# Mutating a minibinder against a Paracoccaceae DUF6455 family protein

Target sequence: MTEQSGLHQGRPIRLGPVMPHVWKVKRMAKANSVDLSAALQAGALSVDDWARMVTRCRGCQWVDGCATWLDRTEKADHAPEACLNRDALARLRAEDPA

Starting binder: MELEEILRELAKEGKLFNDEGFKVLEKIMEEEFKDYPEELLEEFRREFRELREYLKANYKNDPEMAIFEILAFFKIMELALEQQ

Computed backbone of the complex, before any changes:
């Protein structure tokens, strides 16, 4: 595993740009009725949690599909199956004190 | 002094969203990540400028959220090398 650290199937995975993926995760959270500010204030979302969600999104291979889904969807009960953050968003939604 | 403490002090001084405050943060970023590949650092310098503009436009009245986003950005930089 040492020679493949940071690799995917023997080749480097190039992460996407930070800010566009910050915006995608924020839009996905809004579409899934997750209030990120409230989650932060309640202690359900840490700096590490958010940074890892953005980093997962930066490695996503479904960027165009995500953009289309976000453009079509105001609200949904779940993030799409292709979204690498679907489980994290489901957890935050389930922990919403409201 | 840790980054979170620096950010809170900048916020108390009303400098979190101005050029002086961001120059302080840029200096910290350069020192903290000086051993990163230059290509990656140049990408992060550009992304940090975008973050600055976003925070100024959206979080002038929410310094806690702005601090959270900045702390997360630094963590994202750390994770980028660990994910390579």
């Amino acid at each position: 595993m040492t020679e493949q650290s940071g690799l995917h199937q023997g080749r480097p995975i190039r992460l996407g740009p930070v800010m566009p993926h910050v915006w995608k995760v924020k839009r996905m959270a809004k579409a899934n009725s997750v209030d990120l500010s409230a989650a932060l204030q309640a202690g359900a979302l840490s700096v590490d949690d958010w940074a890892r969600m953005v980093t997962r999104c930066r490695g996503c291979q479904w960027v165009d599909g995500c953009a289309t889904w976000l453009d079509r969807t105001e609200k949904a009960d779940h993030a799409p199956e292709a979204c690498l953050n679907r489980d994290a968003l489901a957890r935050l939604r389930a922990e919403d004190p409201a | 002094m840790e980054l979170e403490e620096i950010l809170r002090e900048l916020a108390k001084e009303g400098k979190l969203f101005n050029d002086e405050g961001f120059k302080v943060l840029e200096k910290i970023m350069e020192e903290e990540f000086k051993d990163y590949p230059e290509e990656l650092l140049e990408e992060f310098r550009r992304e940090f400028r975008e973050l600055r503009e976003y925070l100024k436009a959206n979080y002038k009245n929410d310094p806690e959220m702005a601090i959270f986003e900045i702390l997360a950005f630094f963590k994202i930089m750390e994770l980028a090398l660990e994910q390579q």

All structures and binding changes here are computed predictions, not measurements.

## The two contact helices

Q: On the binder's third helix, Glu47 hydrogen-bonds to the backbone of target Val18 and Met19. On its fourth, Glu69 salt-bridges target Lys26 and hydrogen-bonds to Trp50. How does predicted binding shift with p.Glu47Lys + p.Glu69Ile?

A: Sharply downward, so the starting binder remains the working design. The candidate cannot be placed reliably on the target. Losing both acidic anchors is a plausible cause.

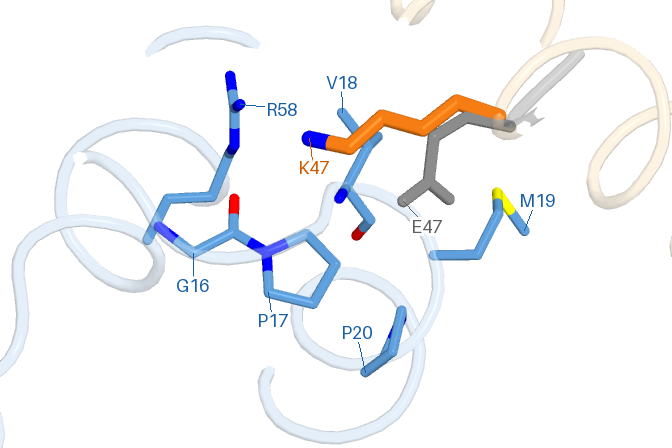
p.Glu47Lys overlaid on the earlier pose near target Pro17, Val18 and Met19, with the old side chain gray, the new one orange and target residues blue. Dashes in these pictures mark polar contacts in a single prediction; the text follows the consensus of the predictions, so the two can differ.

Q: Binder Leu51 rests on target Met19, and Leu79 on target Ala51, Arg52 and Thr55. Is p.Leu51Gln + p.Leu79Val predicted to bind less or more avidly than the working design?

A: Much less avidly. Gln51 still meets the methionine, but Val79 only grazes the threonine. A polar group against a greasy neighbor and a shortened side chain could each contribute.

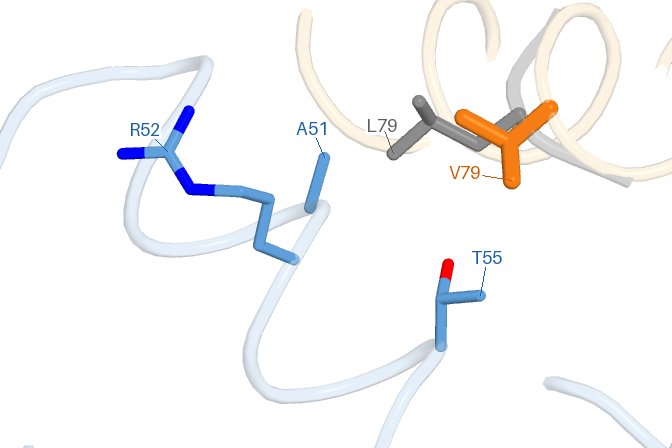
p.Leu79Val beside target Ala51, Arg52 and Thr55.

Q: Binder Ala72 touches target Trp50, two turns from the binder's Leu79 and its contacts around target Thr55. Is p.Ala72Phe + p.Leu79Asn a predicted improvement or regression?

A: A regression. Phe72 spreads across target Val18, Val22, Trp50, Ala51 and Val54, but Asn79 has no lasting contact and the binder's Phe44 and Ile76 lose packing. The ring may displace its neighbors as much as it fills space.

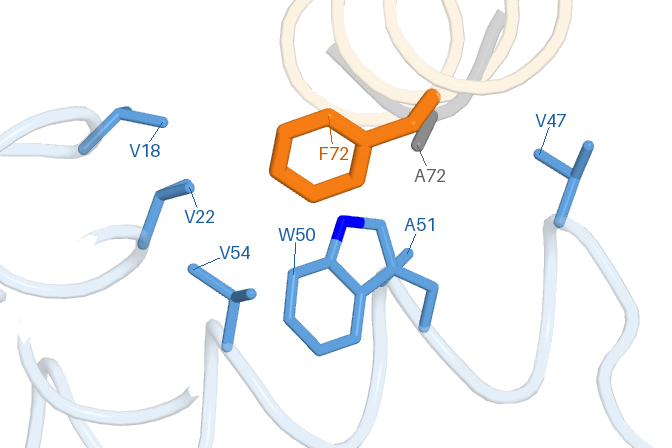
p.Ala72Phe among target Val18, Val22, Trp50 and Val54.

Q: Binder Lys12, on the first helix, has no regular target partner, while Phe44 leans on target Val18. Does p.Lys12Arg + p.Phe44Met raise predicted binding?

A: It doesn't; the prediction is flat and the working design stays. Neither new residue holds a target contact, suggesting that Phe44's packing is dispensable.

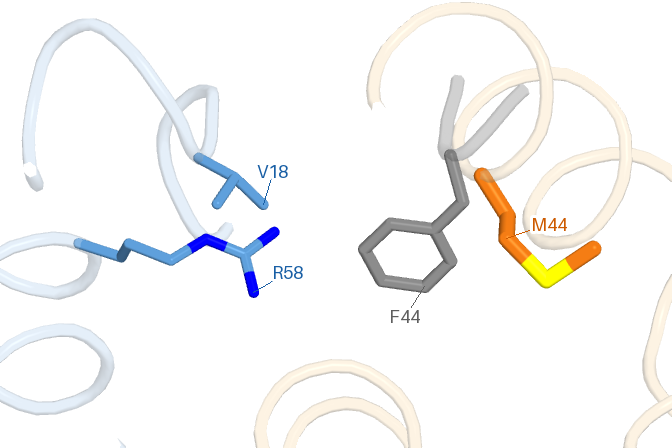
p.Phe44Met near target Val18 and Arg58.

## Around target Val18 and Trp50

Q: Binder Phe68 nestles among target Leu40, Leu45, Ser46, Val47 and Trp50, while Glu47 bonds to the target backbone. Which way does modelled binding move with p.Glu47Met + p.Phe68Met?

A: Steeply downward. Met47 touches target Val18 without the hydrogen bonds, and Met68 reaches only target Leu40. Methionine apparently cannot stand in for the carboxylate, the broad ring, or both.

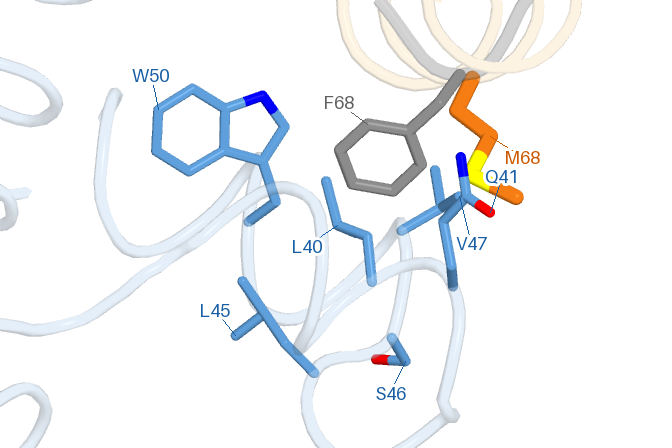
p.Phe68Met beside target Leu40, Val47 and Trp50.

Q: Binder Glu43 salt-bridges target Arg58, and the terminal Gln84 brushes target Leu15. Should we expect p.Glu43Asp + p.Gln84His to bind less or more avidly?

A: About equally, so it is not adopted. The shorter Asp43 loses the bridge and just skims target Arg14, while His84 finds no stable partner. This salt bridge seems to matter little.

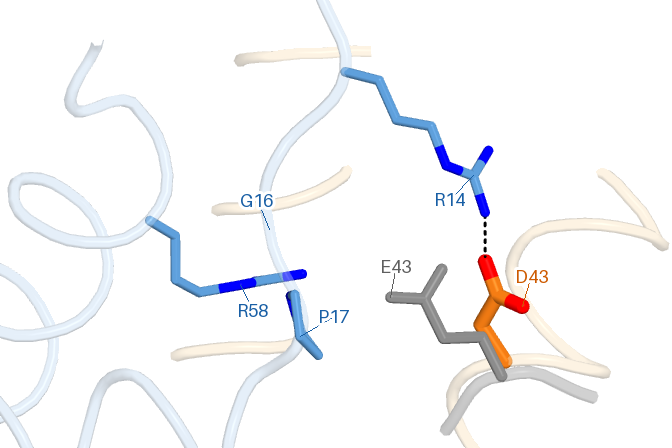
p.Glu43Asp near target Arg14 and Arg58.

Q: Binder Phe44 and Ile76 both touch target Val18, with Ile76 also covering target Ala51 and Val54. Is p.Phe44Met + p.Ile76Met a predicted step forward or back?

A: Neither; it performs on par and is set aside. Both positions let go of Val18, but Met76 keeps the other contacts, which may be enough.

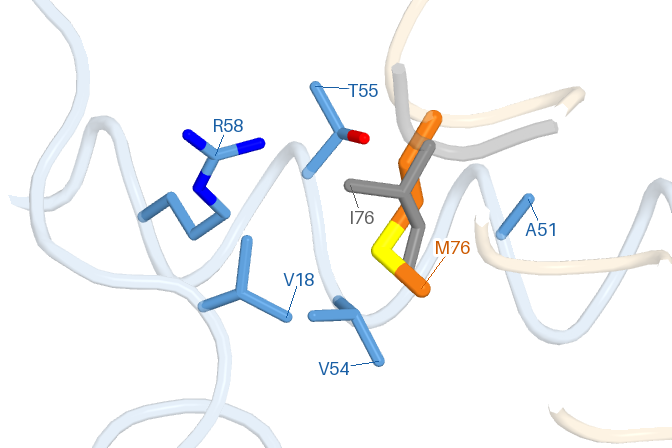
p.Ile76Met facing target Val18, Ala51 and Val54.

Q: Binder Phe68 occupies the patch between target Leu40 and Trp50, and Ala80 lightly touches target Leu15 and Arg58. Does p.Phe68Tyr + p.Ala80Leu raise computed binding?

A: It doesn't; it lowers it greatly. Tyr68 retains only target Leu40, and Leu80 adds no real packing. The hydroxyl may fit this largely nonpolar patch poorly, though bulk at 80 could also hurt.

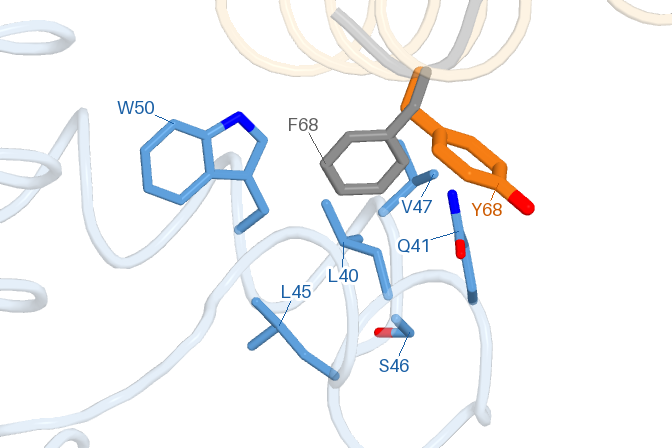
p.Phe68Tyr beside target Leu40, Val47 and Trp50.

Q: Binder Leu71 shares target Val47 with Phe68, a turn away. How does predicted binding respond to p.Phe68Asp + p.Leu71Ile?

A: It falls a long way. Ile71 preserves its contact, whereas Asp68 keeps only that valine from the ring's whole patch. A short, charged side chain on a hydrophobic surface is the likelier problem.

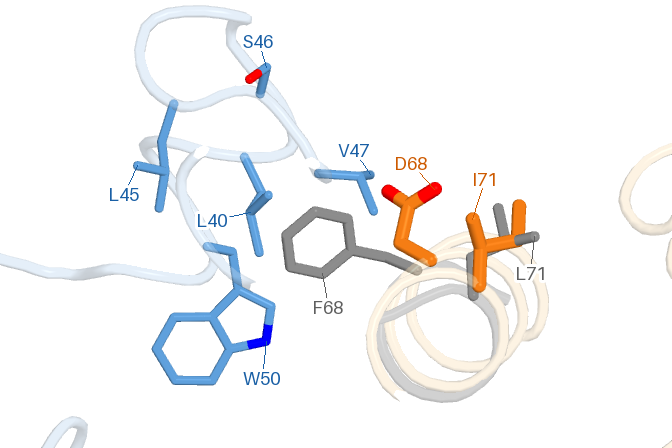
p.Phe68Asp + p.Leu71Ile near target Leu40, Val47 and Trp50.

## The target helix bearing Met19 and Trp23

Q: Binder Leu51 lies against target Met19, while Leu81 has no consistent target contact. Is p.Leu51Tyr + p.Leu81Val expected to bind less or more avidly?

A: More avidly, and it becomes the working design. Tyr51 spans target Val18 and Met19, and binder Asn58 now meets target Trp23, although Glu47's bond to Met19 and some packing elsewhere disappear. Val81 stays out of contact, so the ring's wider coverage is the likelier explanation, though it is not tested alone.

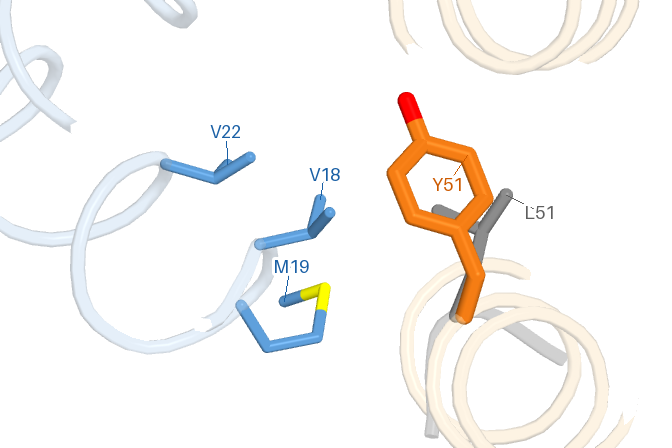
p.Leu51Tyr against target Val18, Met19 and Val22.

Q: Binder Asn58 sits against target Trp23, and Met77 skims target Val18 and Arg58. In predicted binding, is p.Asn58Phe + p.Met77Leu an improvement or a regression?

A: An improvement, and both mutations join the working design. Phe58 rests on the tryptophan, Leu77 withdraws from the target, and binder Ile76 gains contact with target Val18. Aromatic packing plausibly outweighs the lost bonds from binder Glu69 to target Trp50 and from binder Lys75 to target Asp48, but credit belongs to the pair.

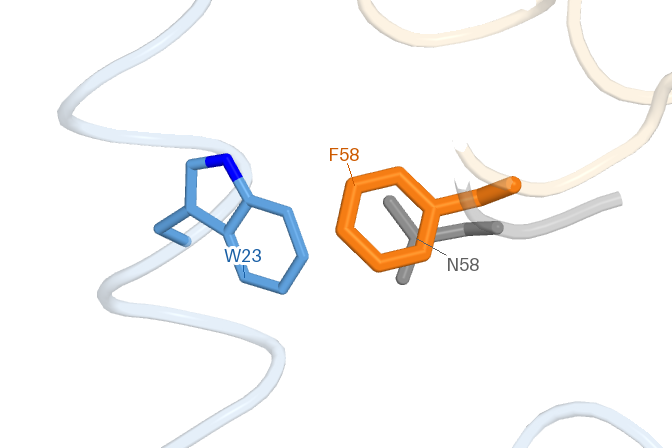
p.Asn58Phe beside target Trp23.

## From the target's Pro17 loop to its Ala51 helix

Q: Binder Glu47 touches target Pro17 and still bonds to the Val18 backbone, while Leu71 covers target Val47. Does p.Glu47Phe + p.Leu71Glu raise modelled binding?

A: It doesn't; it lowers it. Both new residues keep the same neighbors, but Phe47 cannot make the hydrogen bond and Glu71 puts charge against a valine. Either could explain the drop.

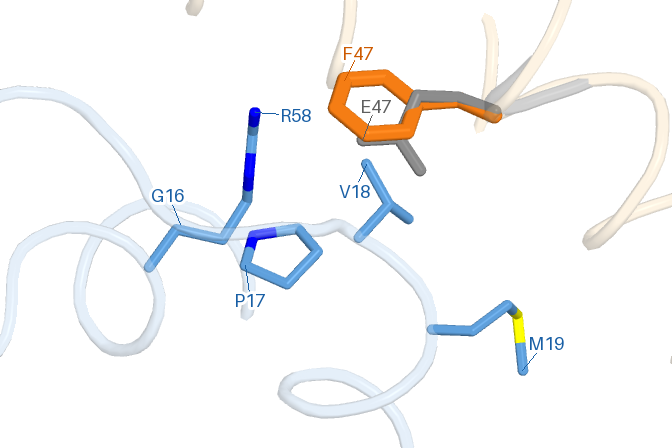
p.Glu47Phe beside target Pro17 and Val18.

Q: Binder Lys75 touches target Ala51 near the like-charged Arg52, and Ile76 contacts target Val18, Ala51, Val54 and Arg58. Does predicted binding shift with p.Lys75Arg + p.Ile76Met?

A: It stays about level, and the working design is unchanged. Arg75 bridges to target Asp48 but remains near Arg52, while Met76 keeps only target Ala51 and Val54. The changes may offset each other or simply matter little.

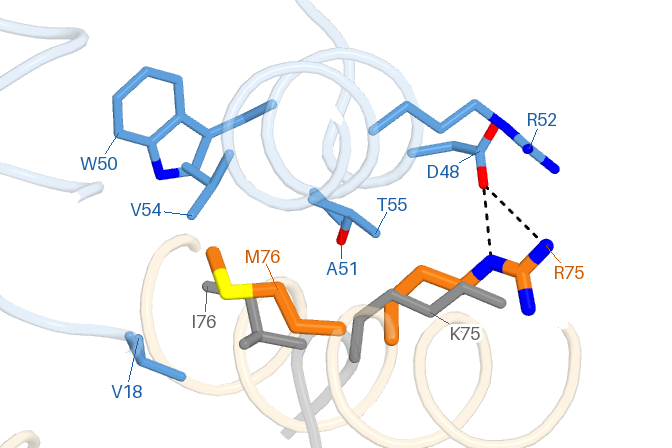
p.Lys75Arg + p.Ile76Met facing target Asp48, Ala51, Arg52 and Val54.

Q: Binder Tyr59, in a loop, hydrogen-bonds to target Lys26, and Ala80 grazes target Leu15 and Arg58. Is p.Tyr59Asn + p.Ala80Phe predicted to bind less or more avidly?

A: Far less avidly. Asn59 loses the lysine, and although Phe80 settles on Leu15, binder Tyr51 slips off target Val18. The missing bond, crowding at 80, or both may be responsible.

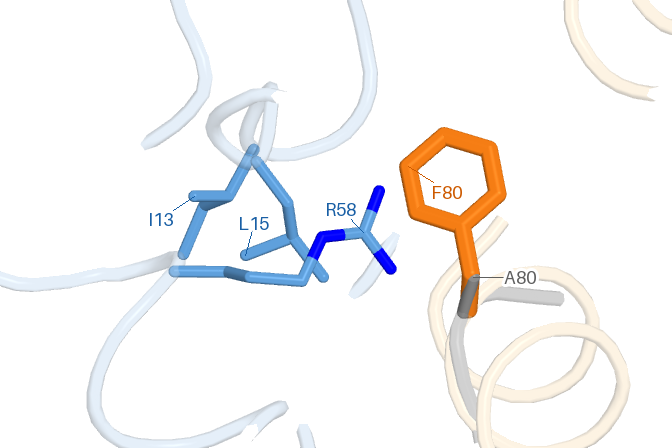
p.Ala80Phe near target Ile13, Leu15 and Arg58.

Q: Binder Phe58 lies on target Trp23, and Leu71 on target Val47. Is p.Phe58Leu + p.Leu71Tyr a computed gain or loss?

A: A loss. Tyr71 keeps its valine, but Leu58 no longer holds the tryptophan, and binder Tyr59 loses its bond to target Lys26. This fits a role for the ring at 58 without isolating it.

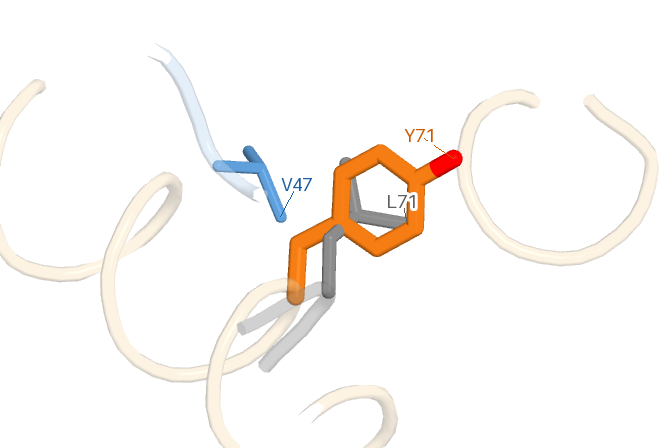
p.Leu71Tyr beside target Val47.

Q: Binder Glu47 bonds to the backbone of target Val18, and Gln83 touches target Leu15. Does p.Glu47Lys + p.Gln83Phe raise predicted binding?

A: It doesn't; it cuts it sharply. Phe83 moves to target Thr55, while Lys47 loses the hydrogen bond and approaches target Arg58. Repulsion probably compounds the lost anchor.

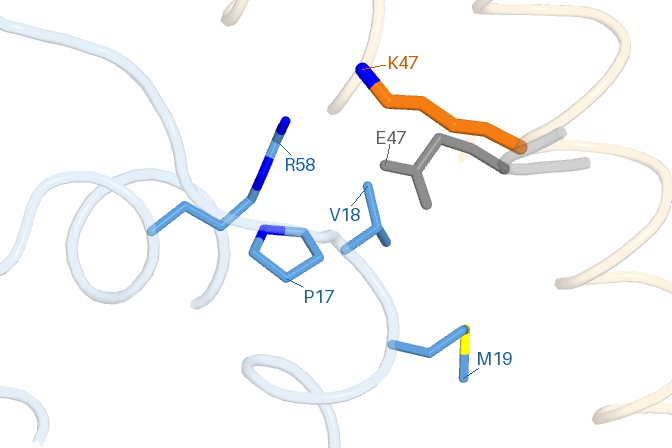
p.Glu47Lys near target Val18 and Arg58.

Q: Binder Glu47 and Ile76 both meet target Val18, one through a backbone bond and the other through nonpolar contact. How does modelled binding change with p.Glu47Ile + p.Ile76Val?

A: It drops steeply. Val76 keeps most contacts, losing target Arg58, whereas Ile47 gives up target Pro17 and the hydrogen bond. Repeated losses at 47 point to the glutamate, though the smaller valine may contribute.

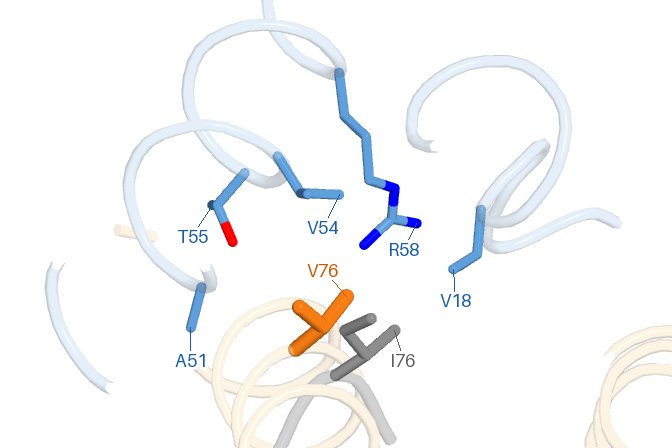
p.Ile76Val facing target Val18, Ala51 and Val54.

Q: Binder Lys75 rests on target Ala51 close to Arg52, and Ala80 only brushes target Leu15 and Arg58. Should we expect p.Lys75Gln + p.Ala80Leu to bind less or more avidly?

A: Much less avidly. Gln75 removes the like-charge pairing but makes only glancing contacts. Leu80 presses on target Arg58, and binder Tyr51 again leaves target Val18, hinting that bulk at 80 disturbs the fit.

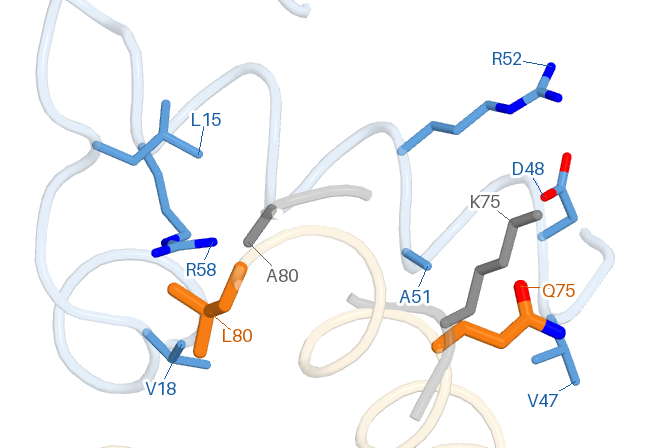
p.Lys75Gln + p.Ala80Leu near target Ala51, Arg52 and Arg58.

Q: The binder's Leu40, on its third helix, has no settled target contact, while Ile76 touches target Val18, Ala51, Val54 and Arg58. Is p.Leu40Tyr + p.Ile76Leu a predicted improvement or regression?

A: Neither; it is on par and is not carried forward. Tyr40 reaches target Pro12 and Ile13 with no evident benefit, and Leu76 preserves the nonpolar partners.

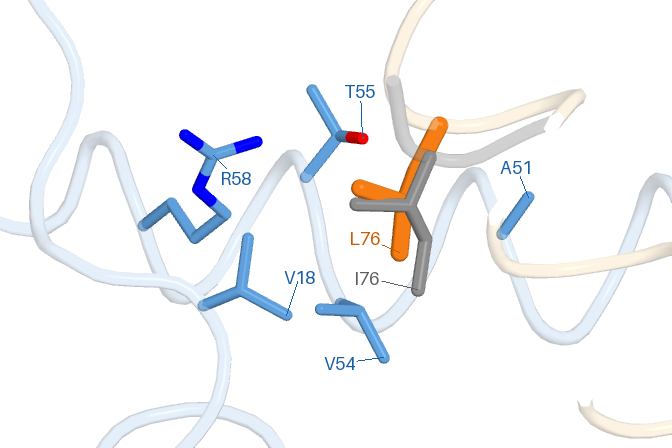
p.Ile76Leu facing target Val18, Ala51 and Val54.

## The interface as a whole

The best design carries p.Leu51Tyr + p.Asn58Phe + p.Met77Leu + p.Leu81Val. It is predicted to bind better than the starting binder, with a confidently modelled interface.

Final binder: MELEEILRELAKEGKLFNDEGFKVLEKIMEEEFKDYPEELLEEFRREFREYREYLKAFYKNDPEMAIFEILAFFKILELAVEQQ

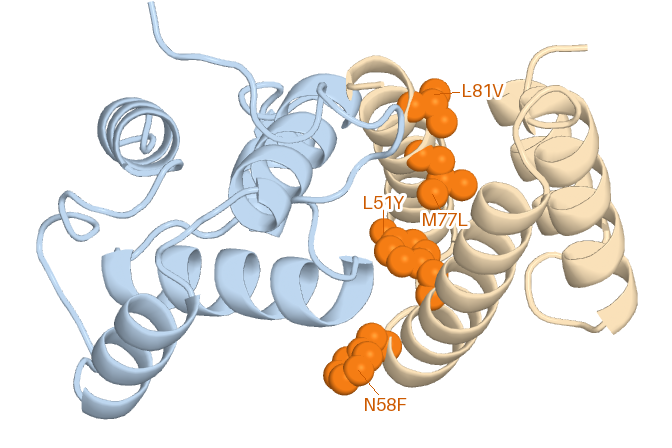
The final complex, with the target pale blue, the binder pale orange and side chains that differ from the start as orange spheres.

Because the mutations come in pairs, preferences at single positions are inferences. On the binder's third helix, the predictions favor glutamate at 47 to bond with the target's Val18 backbone, tyrosine at 51 over target Val18 and Met19, and phenylalanine at 58 against target Trp23. Binder Tyr54, Tyr59 and Glu69 supply polar partners for target Lys26.

On the fourth helix, they favor phenylalanine at 68 between target Leu40 and Trp50, isoleucine, leucine or methionine at 76 over target Ala51 and Val54, and leucine at 79 beside target Thr55. Lysine and arginine both appear to serve at 75, and binder positions 43 and 44 seem forgiving.

The predictions argue against replacing Glu47 or Phe68, even with tyrosine at 68, and against shortening Leu79 or enlarging Ala80.